The target is a prevent-host-death protein from Bacteroidota, possibly a single domain of it: MNFPLYIYYELLIRLSAIDSELGEYLSTSQNDEVCILKTTNGRLVVPTEILKRQFEAPDLISTAELTELAKAFEANYQQD

The starting binder is a nanobody: EVQLVESGGGLVQAGGSLRLSCVASGITFSIDNMAWYRQPPGNERDWVATIRDGRLIYADSVKGRFTVSRDNAKNTLYLQMNSLEPEDTATYYCWDRNRPIWGQGTLVTVSS

The site is mostly helical and spans two stretches of the target, Leu5 to Ser20 and Gln54 to Asp59. The binder's CDR1 and CDR3 loops meet the first, CDR2 meets the second, and framework residues touch both. Numbering is sequential along each chain, with no antibody scheme. All structures and binding effects here are computed; none is measured.

Q: Would the binder be predicted to bind better or worse after mutating arginine 97 to methionine, in CDR3?

A: Neither; it should be similar, and the starting design remains the running best. Arg97 rests against target Tyr6 and forms a salt bridge with target Glu10. Methionine is long but uncharged, so it cannot keep that bridge. The variant has no reliable pose, which leaves the neutral result unexplained.

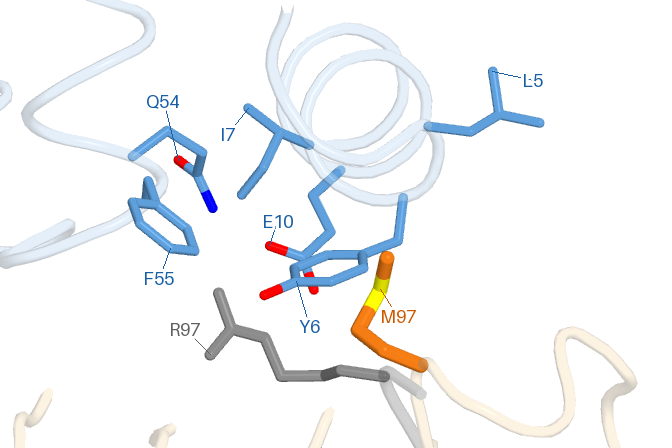
Arginine 97 to methionine, overlaid on the earlier pose near target Tyr6 and Glu10, with the old side chain gray, the new one orange and target residues blue. Throughout, dashed lines are the polar contacts of just the one model drawn; a bond that most other predictions lack is treated as absent in the text.

Q: Does arginine 97 to lysine improve predicted binding, or is it a liability?

A: Neither; it is about neutral and is not kept. Lys97 still lies against target Tyr6 but loses the salt bridge to Glu10. Binder Arg52 picks up that bridge and a hydrogen bond to the backbone of target Gln54, while giving up its packing against Phe55. This rearrangement may compensate for the loss.

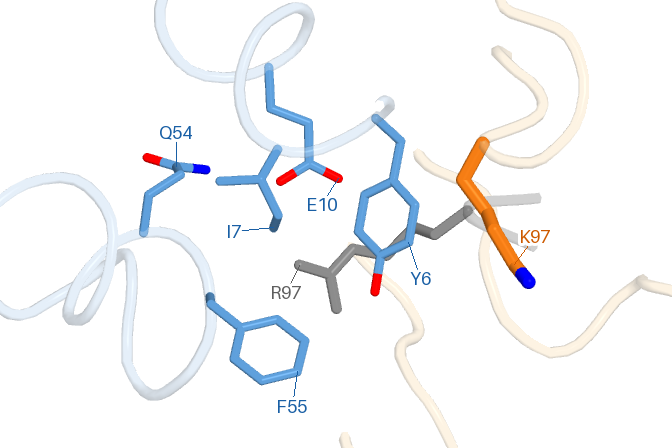
Arginine 97 to lysine, with target Tyr6, Glu10, Gln54 and Phe55.

Q: Which direction does predicted affinity move with glycine 54 to aspartate, in CDR2?

A: Upward, and this variant becomes the running best. Neither residue makes a lasting contact with the target, and binder Arg52 stops packing against target Phe55, so the contacts do not explain the gain. Replacing a flexible glycine might steady the loop.

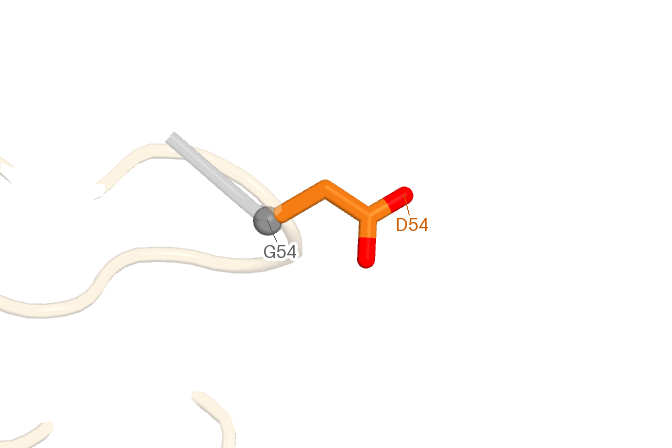
Glycine 54 to aspartate, with no target residue near enough to draw.

Q: What is the verdict on tryptophan 95 to asparagine, in CDR3: tighter, looser or the same?

A: Looser, by prediction, so Trp95 stays. Its ring lies against target Tyr9 and donates a hydrogen bond to Glu10. Asn95 holds no steady contact, and binder Glu44 also loses touch with target Ala17. Asparagine can donate hydrogen bonds too, but is probably too short here.

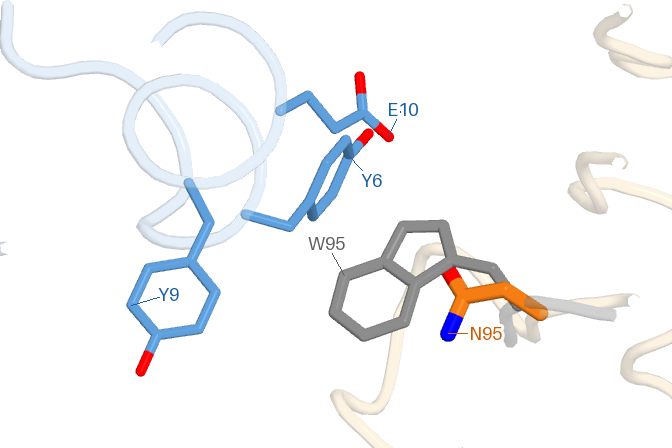
Tryptophan 95 to asparagine, with target Tyr6, Tyr9 and Glu10.

Q: With Asp54 in place, would the binder bind better or worse after arginine 97 to lysine?

A: Far worse, the prediction says, and Arg97 stays. Arginine touches target Tyr6 and pairs with Glu10, whereas the lysine variant cannot be placed with confidence. The same mutation is neutral in the starting design. Perhaps Asp54 hinders the compensation by binder Arg52, though no structure confirms this.

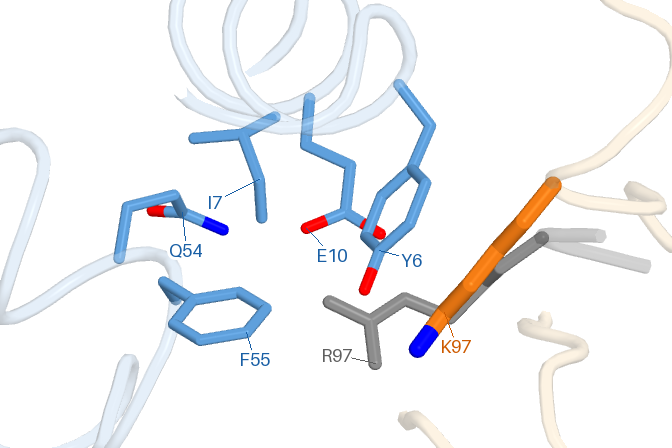
Arginine 97 to lysine, with target Tyr6, Ile7 and Glu10.

Q: Is threonine 50 to isoleucine, in CDR2, an improvement or a liability?

A: It is a predicted liability and is dropped. Thr50 only grazes target Pro58, and the variant's position on the target is uncertain. Isoleucine replaces a hydroxyl with a larger nonpolar group, which may fit poorly, but so faint a contact cannot establish the cause.

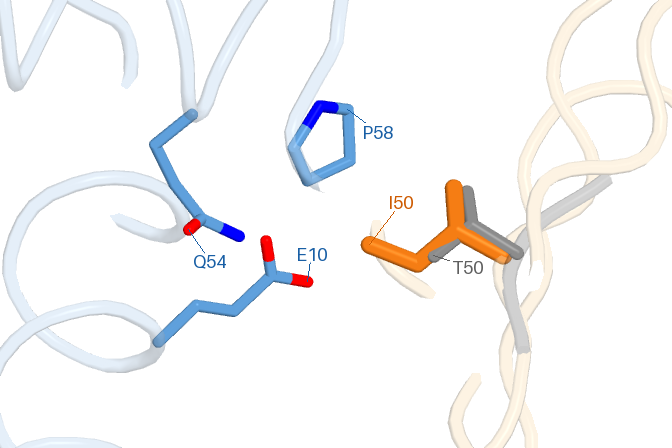
Threonine 50 to isoleucine, with target Glu10, Gln54 and Pro58.

Q: Where does affinity go with asparagine 33 to tryptophan in CDR1, together with arginine 52 to leucine in CDR2?

A: Steeply downward, as computed, and neither is kept. Asn33 hydrogen-bonds to target Tyr6, and Arg52 to the backbone of target Phe55. No dependable pose emerges for the variant. Leucine's side chain cannot donate a hydrogen bond and tryptophan may crowd the site, but their effects cannot be separated.

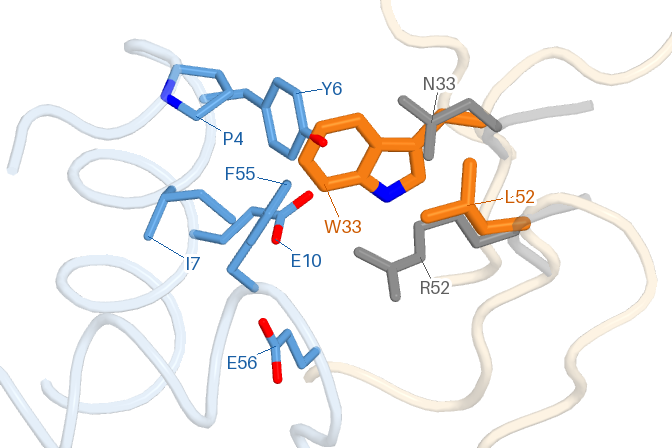
Asparagine 33 to tryptophan and arginine 52 to leucine, overlaid on the earlier pose near target Tyr6 and Phe55.

Q: Give a verdict on isoleucine 57 to proline in CDR2, plus proline 100 to isoleucine in CDR3: tighter, looser or the same?

A: Much tighter in the prediction, and both join Asp54 in the running best. Pro57 sits against target Pro58 and Asp59, just as Ile57 does. Pro100 has no steady contact in the preceding design, while Ile100 reaches target Leu5, Tyr6 and Tyr9. A branched nonpolar side chain suits that hydrophobic patch, although the gain can only be credited to the pair.

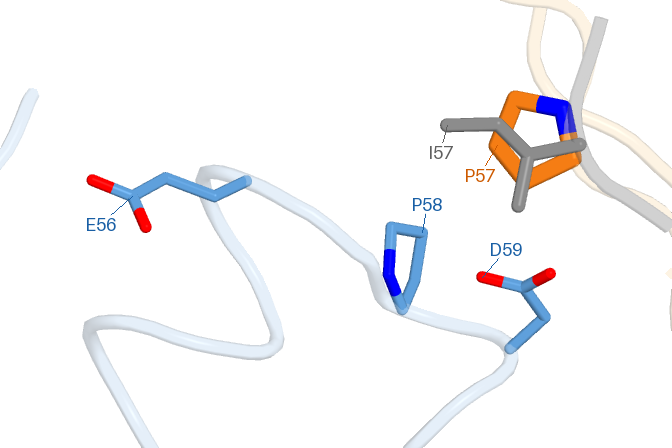
Isoleucine 57 to proline, with target Glu56, Pro58 and Asp59.

Q: Would binding be better or worse after arginine 97 to phenylalanine?

A: Far worse, as modelled, so the running best stands. Arg97 now lies against both Tyr6 and Glu10 of the target and keeps its salt bridge. The variant has no trustworthy pose. An aromatic ring could in principle stack with tyrosine, but offers the glutamate no opposite charge.

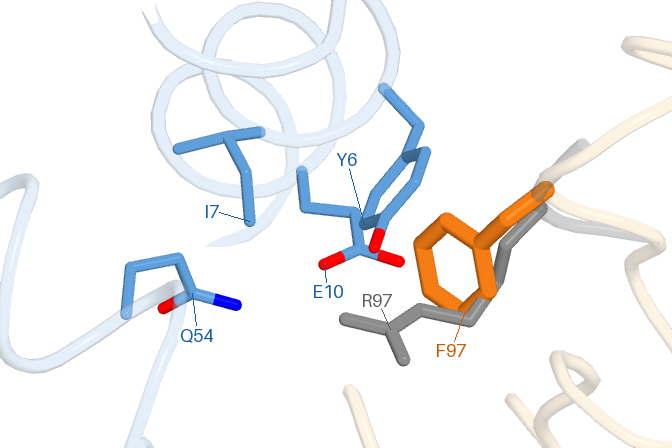
Arginine 97 to phenylalanine, overlaid on the earlier pose near target Tyr6 and Glu10.

Q: Does arginine 97 to isoleucine help binding, or hurt it?

A: It hurts predicted binding badly and is discarded. Again the variant cannot be placed reliably. Isoleucine is short, branched and uncharged, so it probably lacks both the reach and the chemistry that arginine brings to target Glu10.

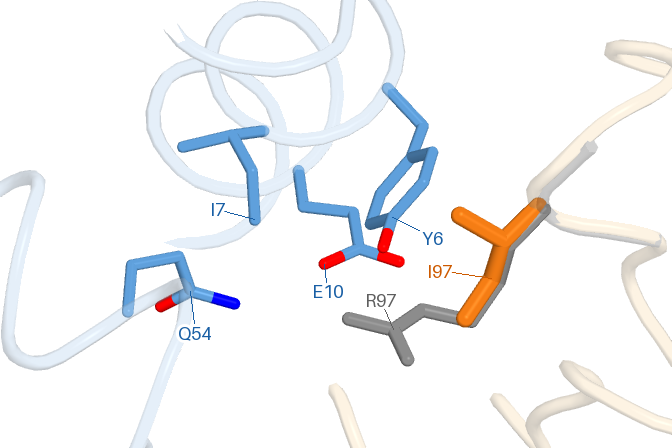
Arginine 97 to isoleucine, overlaid on the earlier pose near target Tyr6 and Glu10.

Q: Which way does affinity move with arginine 52 to lysine and arginine 97 to glycine?

A: Predicted affinity falls sharply, and both arginines stay. The mutations put two contacts at risk, the hydrogen bond to the backbone of target Phe55 and the salt bridge to Glu10, and no clear pose results. Lysine keeps the charge with less reach, while glycine removes the side chain entirely. Either or both could be responsible.

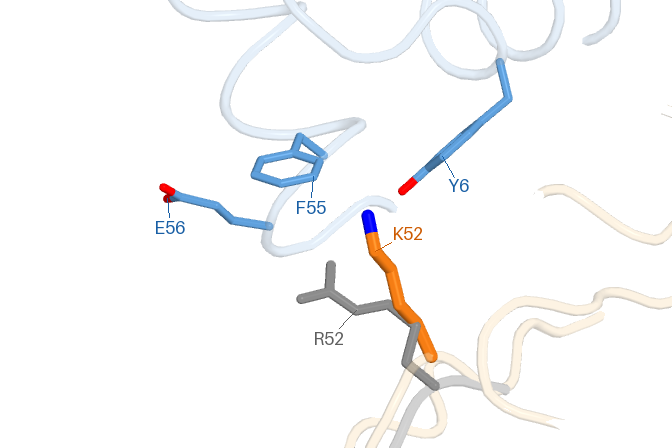
Arginine 52 to lysine, overlaid on the earlier pose near target Tyr6, Phe55 and Glu56.

Q: Is binding tighter, looser or the same with arginine 97 to lysine and neighbouring asparagine 98 to arginine?

A: Much looser, by prediction, and neither is adopted. Arg97 engages target Tyr6 and Glu10, while Asn98 only brushes Tyr6. The variant's contacts are uncertain, but an arginine one position along does not appear to substitute for Arg97.

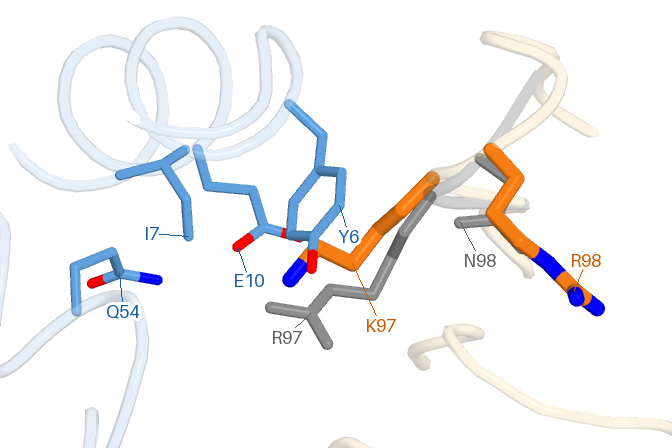
Arginine 97 to lysine and asparagine 98 to arginine, overlaid on the earlier pose near target Tyr6 and Glu10.

Q: Would the present running best bind better or worse with arginine 97 to lysine alone?

A: It is expected to bind far worse, so Arg97 remains. Even with Asn98 intact, no convincing pose appears. Positive charge alone seems insufficient in this background: arginine's longer reach and broad, flat tip may be what lets it meet target Tyr6 and Glu10 together.

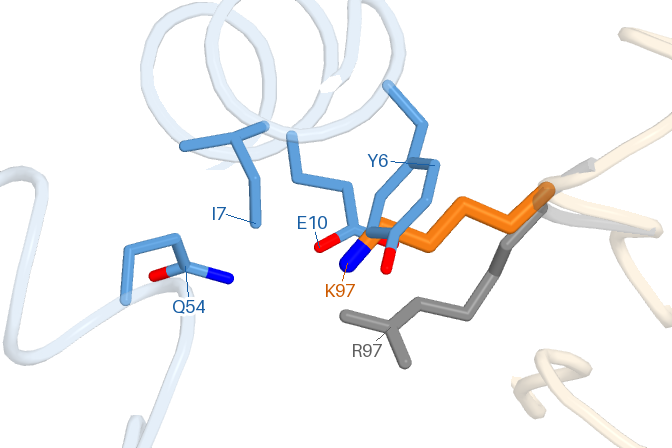
Arginine 97 to lysine, overlaid on the earlier pose near target Tyr6, Glu10 and Gln54.

Q: Do threonine 50 to leucine and arginine 55 to proline, both in CDR2, improve binding, or are they a liability?

A: They are a large predicted liability and are dropped. Leu50 makes fuller contact with target Pro58 than threonine does, and binder Asn33 gains packing against target Tyr6. However, Arg55's hydrogen bond to the backbone of target Glu56 disappears, and Pro55 makes no steady contact. That loss, a distorted loop or extra bulk at position 50 may outweigh the added packing.

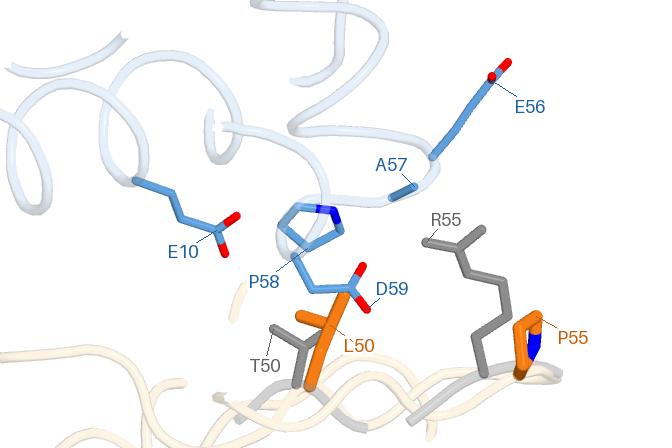
Threonine 50 to leucine and arginine 55 to proline, with target Glu56 and Pro58.

Q: Which direction does affinity take with proline 57 to leucine?

A: Far downward in the prediction, so leucine is rejected. Pro57 touches target Pro58 and Asp59, whereas Leu57 touches only Pro58. Nonpolar bulk may sit poorly beside the aspartate. Isoleucine reaches both residues in earlier designs, though, so shape probably matters too.

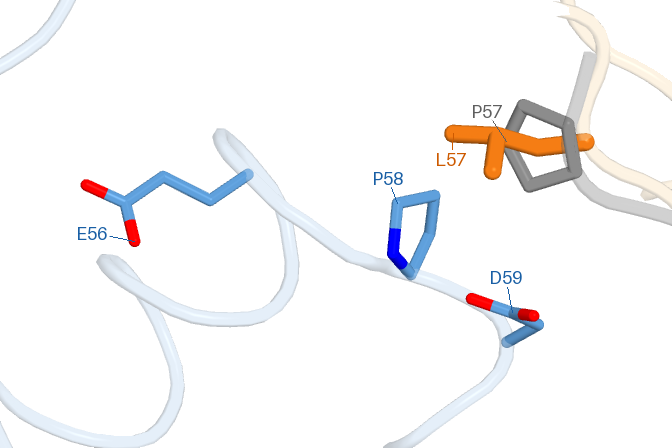
Proline 57 to leucine, with target Glu56, Pro58 and Asp59.

Q: Give a verdict on arginine 52 to proline: tighter, looser or the same?

A: Looser, as computed, and Arg52 is retained. Pro52 has no lasting contact, so the hydrogen bond to the backbone of target Phe55 is gone. Binder Arg55 gains a salt bridge with target Asp59, which apparently does not make up for it.

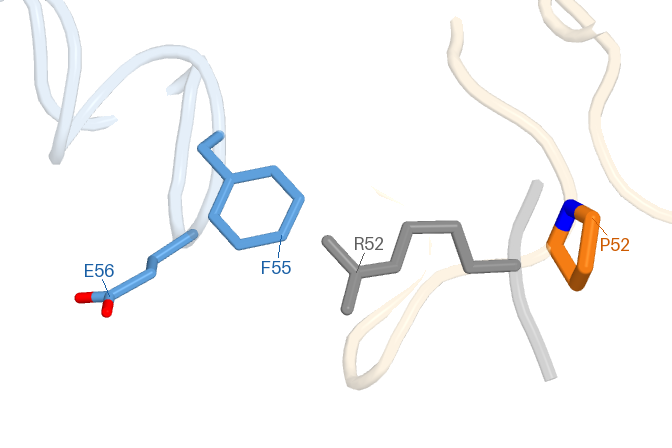
Arginine 52 to proline, with target Phe55 and Glu56.

Q: Would the binder bind better or worse after proline 57 to serine?

A: Better, according to the prediction, and this becomes the running best. Ser57 preserves the contacts with target Pro58 and Asp59 and adds a hydrogen bond to Asp59. A small hydroxyl donor suits a carboxylate, which plausibly explains the gain.

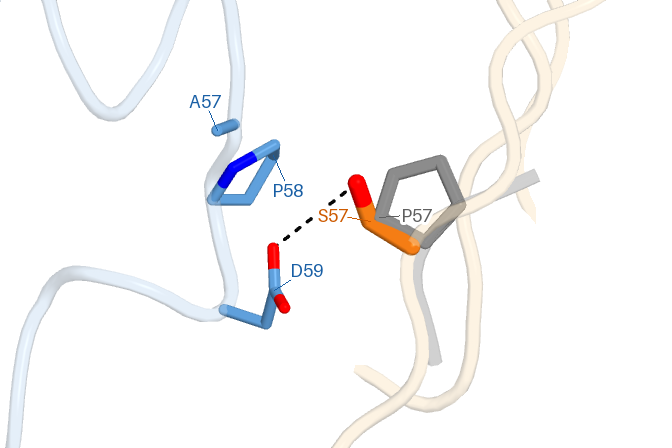
Proline 57 to serine, with target Ala57, Pro58 and Asp59.

The best design overall carries glycine 54 to aspartate, isoleucine 57 to serine and proline 100 to isoleucine. It is predicted to bind far better than the start, and its interface is modelled with confidence.

Its sequence is: EVQLVESGGGLVQAGGSLRLSCVASGITFSIDNMAWYRQPPGNERDWVATIRDDRLSYADSVKGRFTVSRDNAKNTLYLQMNSLEPEDTATYYCWDRNRIIWGQGTLVTVSS

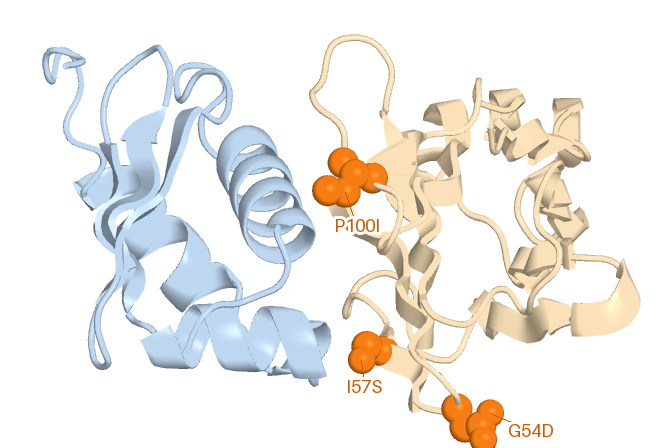
The whole final complex, with the target pale blue, the binder pale orange and side chains that differ from the start as orange spheres.

The predictions favor a binder that surrounds target Tyr6 and Glu10. That means arginine at 97 for the salt bridge, tryptophan at 95 for a hydrogen bond to the same glutamate, and Asn33 bonding to the tyrosine. Nonpolar Ile100 covers target Leu5 and Tyr6, though its benefit is seen only in a paired mutation.

Along the target's second stretch, they favor hydrogen-bond donors: long Arg52 for the Phe55 backbone and small Ser57 for Asp59. Binder Asp54 helps without steady contact. The binder's framework residues Tyr37, Glu44, Asp46, Trp47 and Trp102 supply further packing, but no variant tests them.

The predictions argue against replacing Arg97 in the improved binder, even with lysine, and against asparagine at 95, proline at 52 or leucine at 57. Larger nonpolar residues at 50 also look unfavorable, as does proline at 55, although the latter is never tested alone.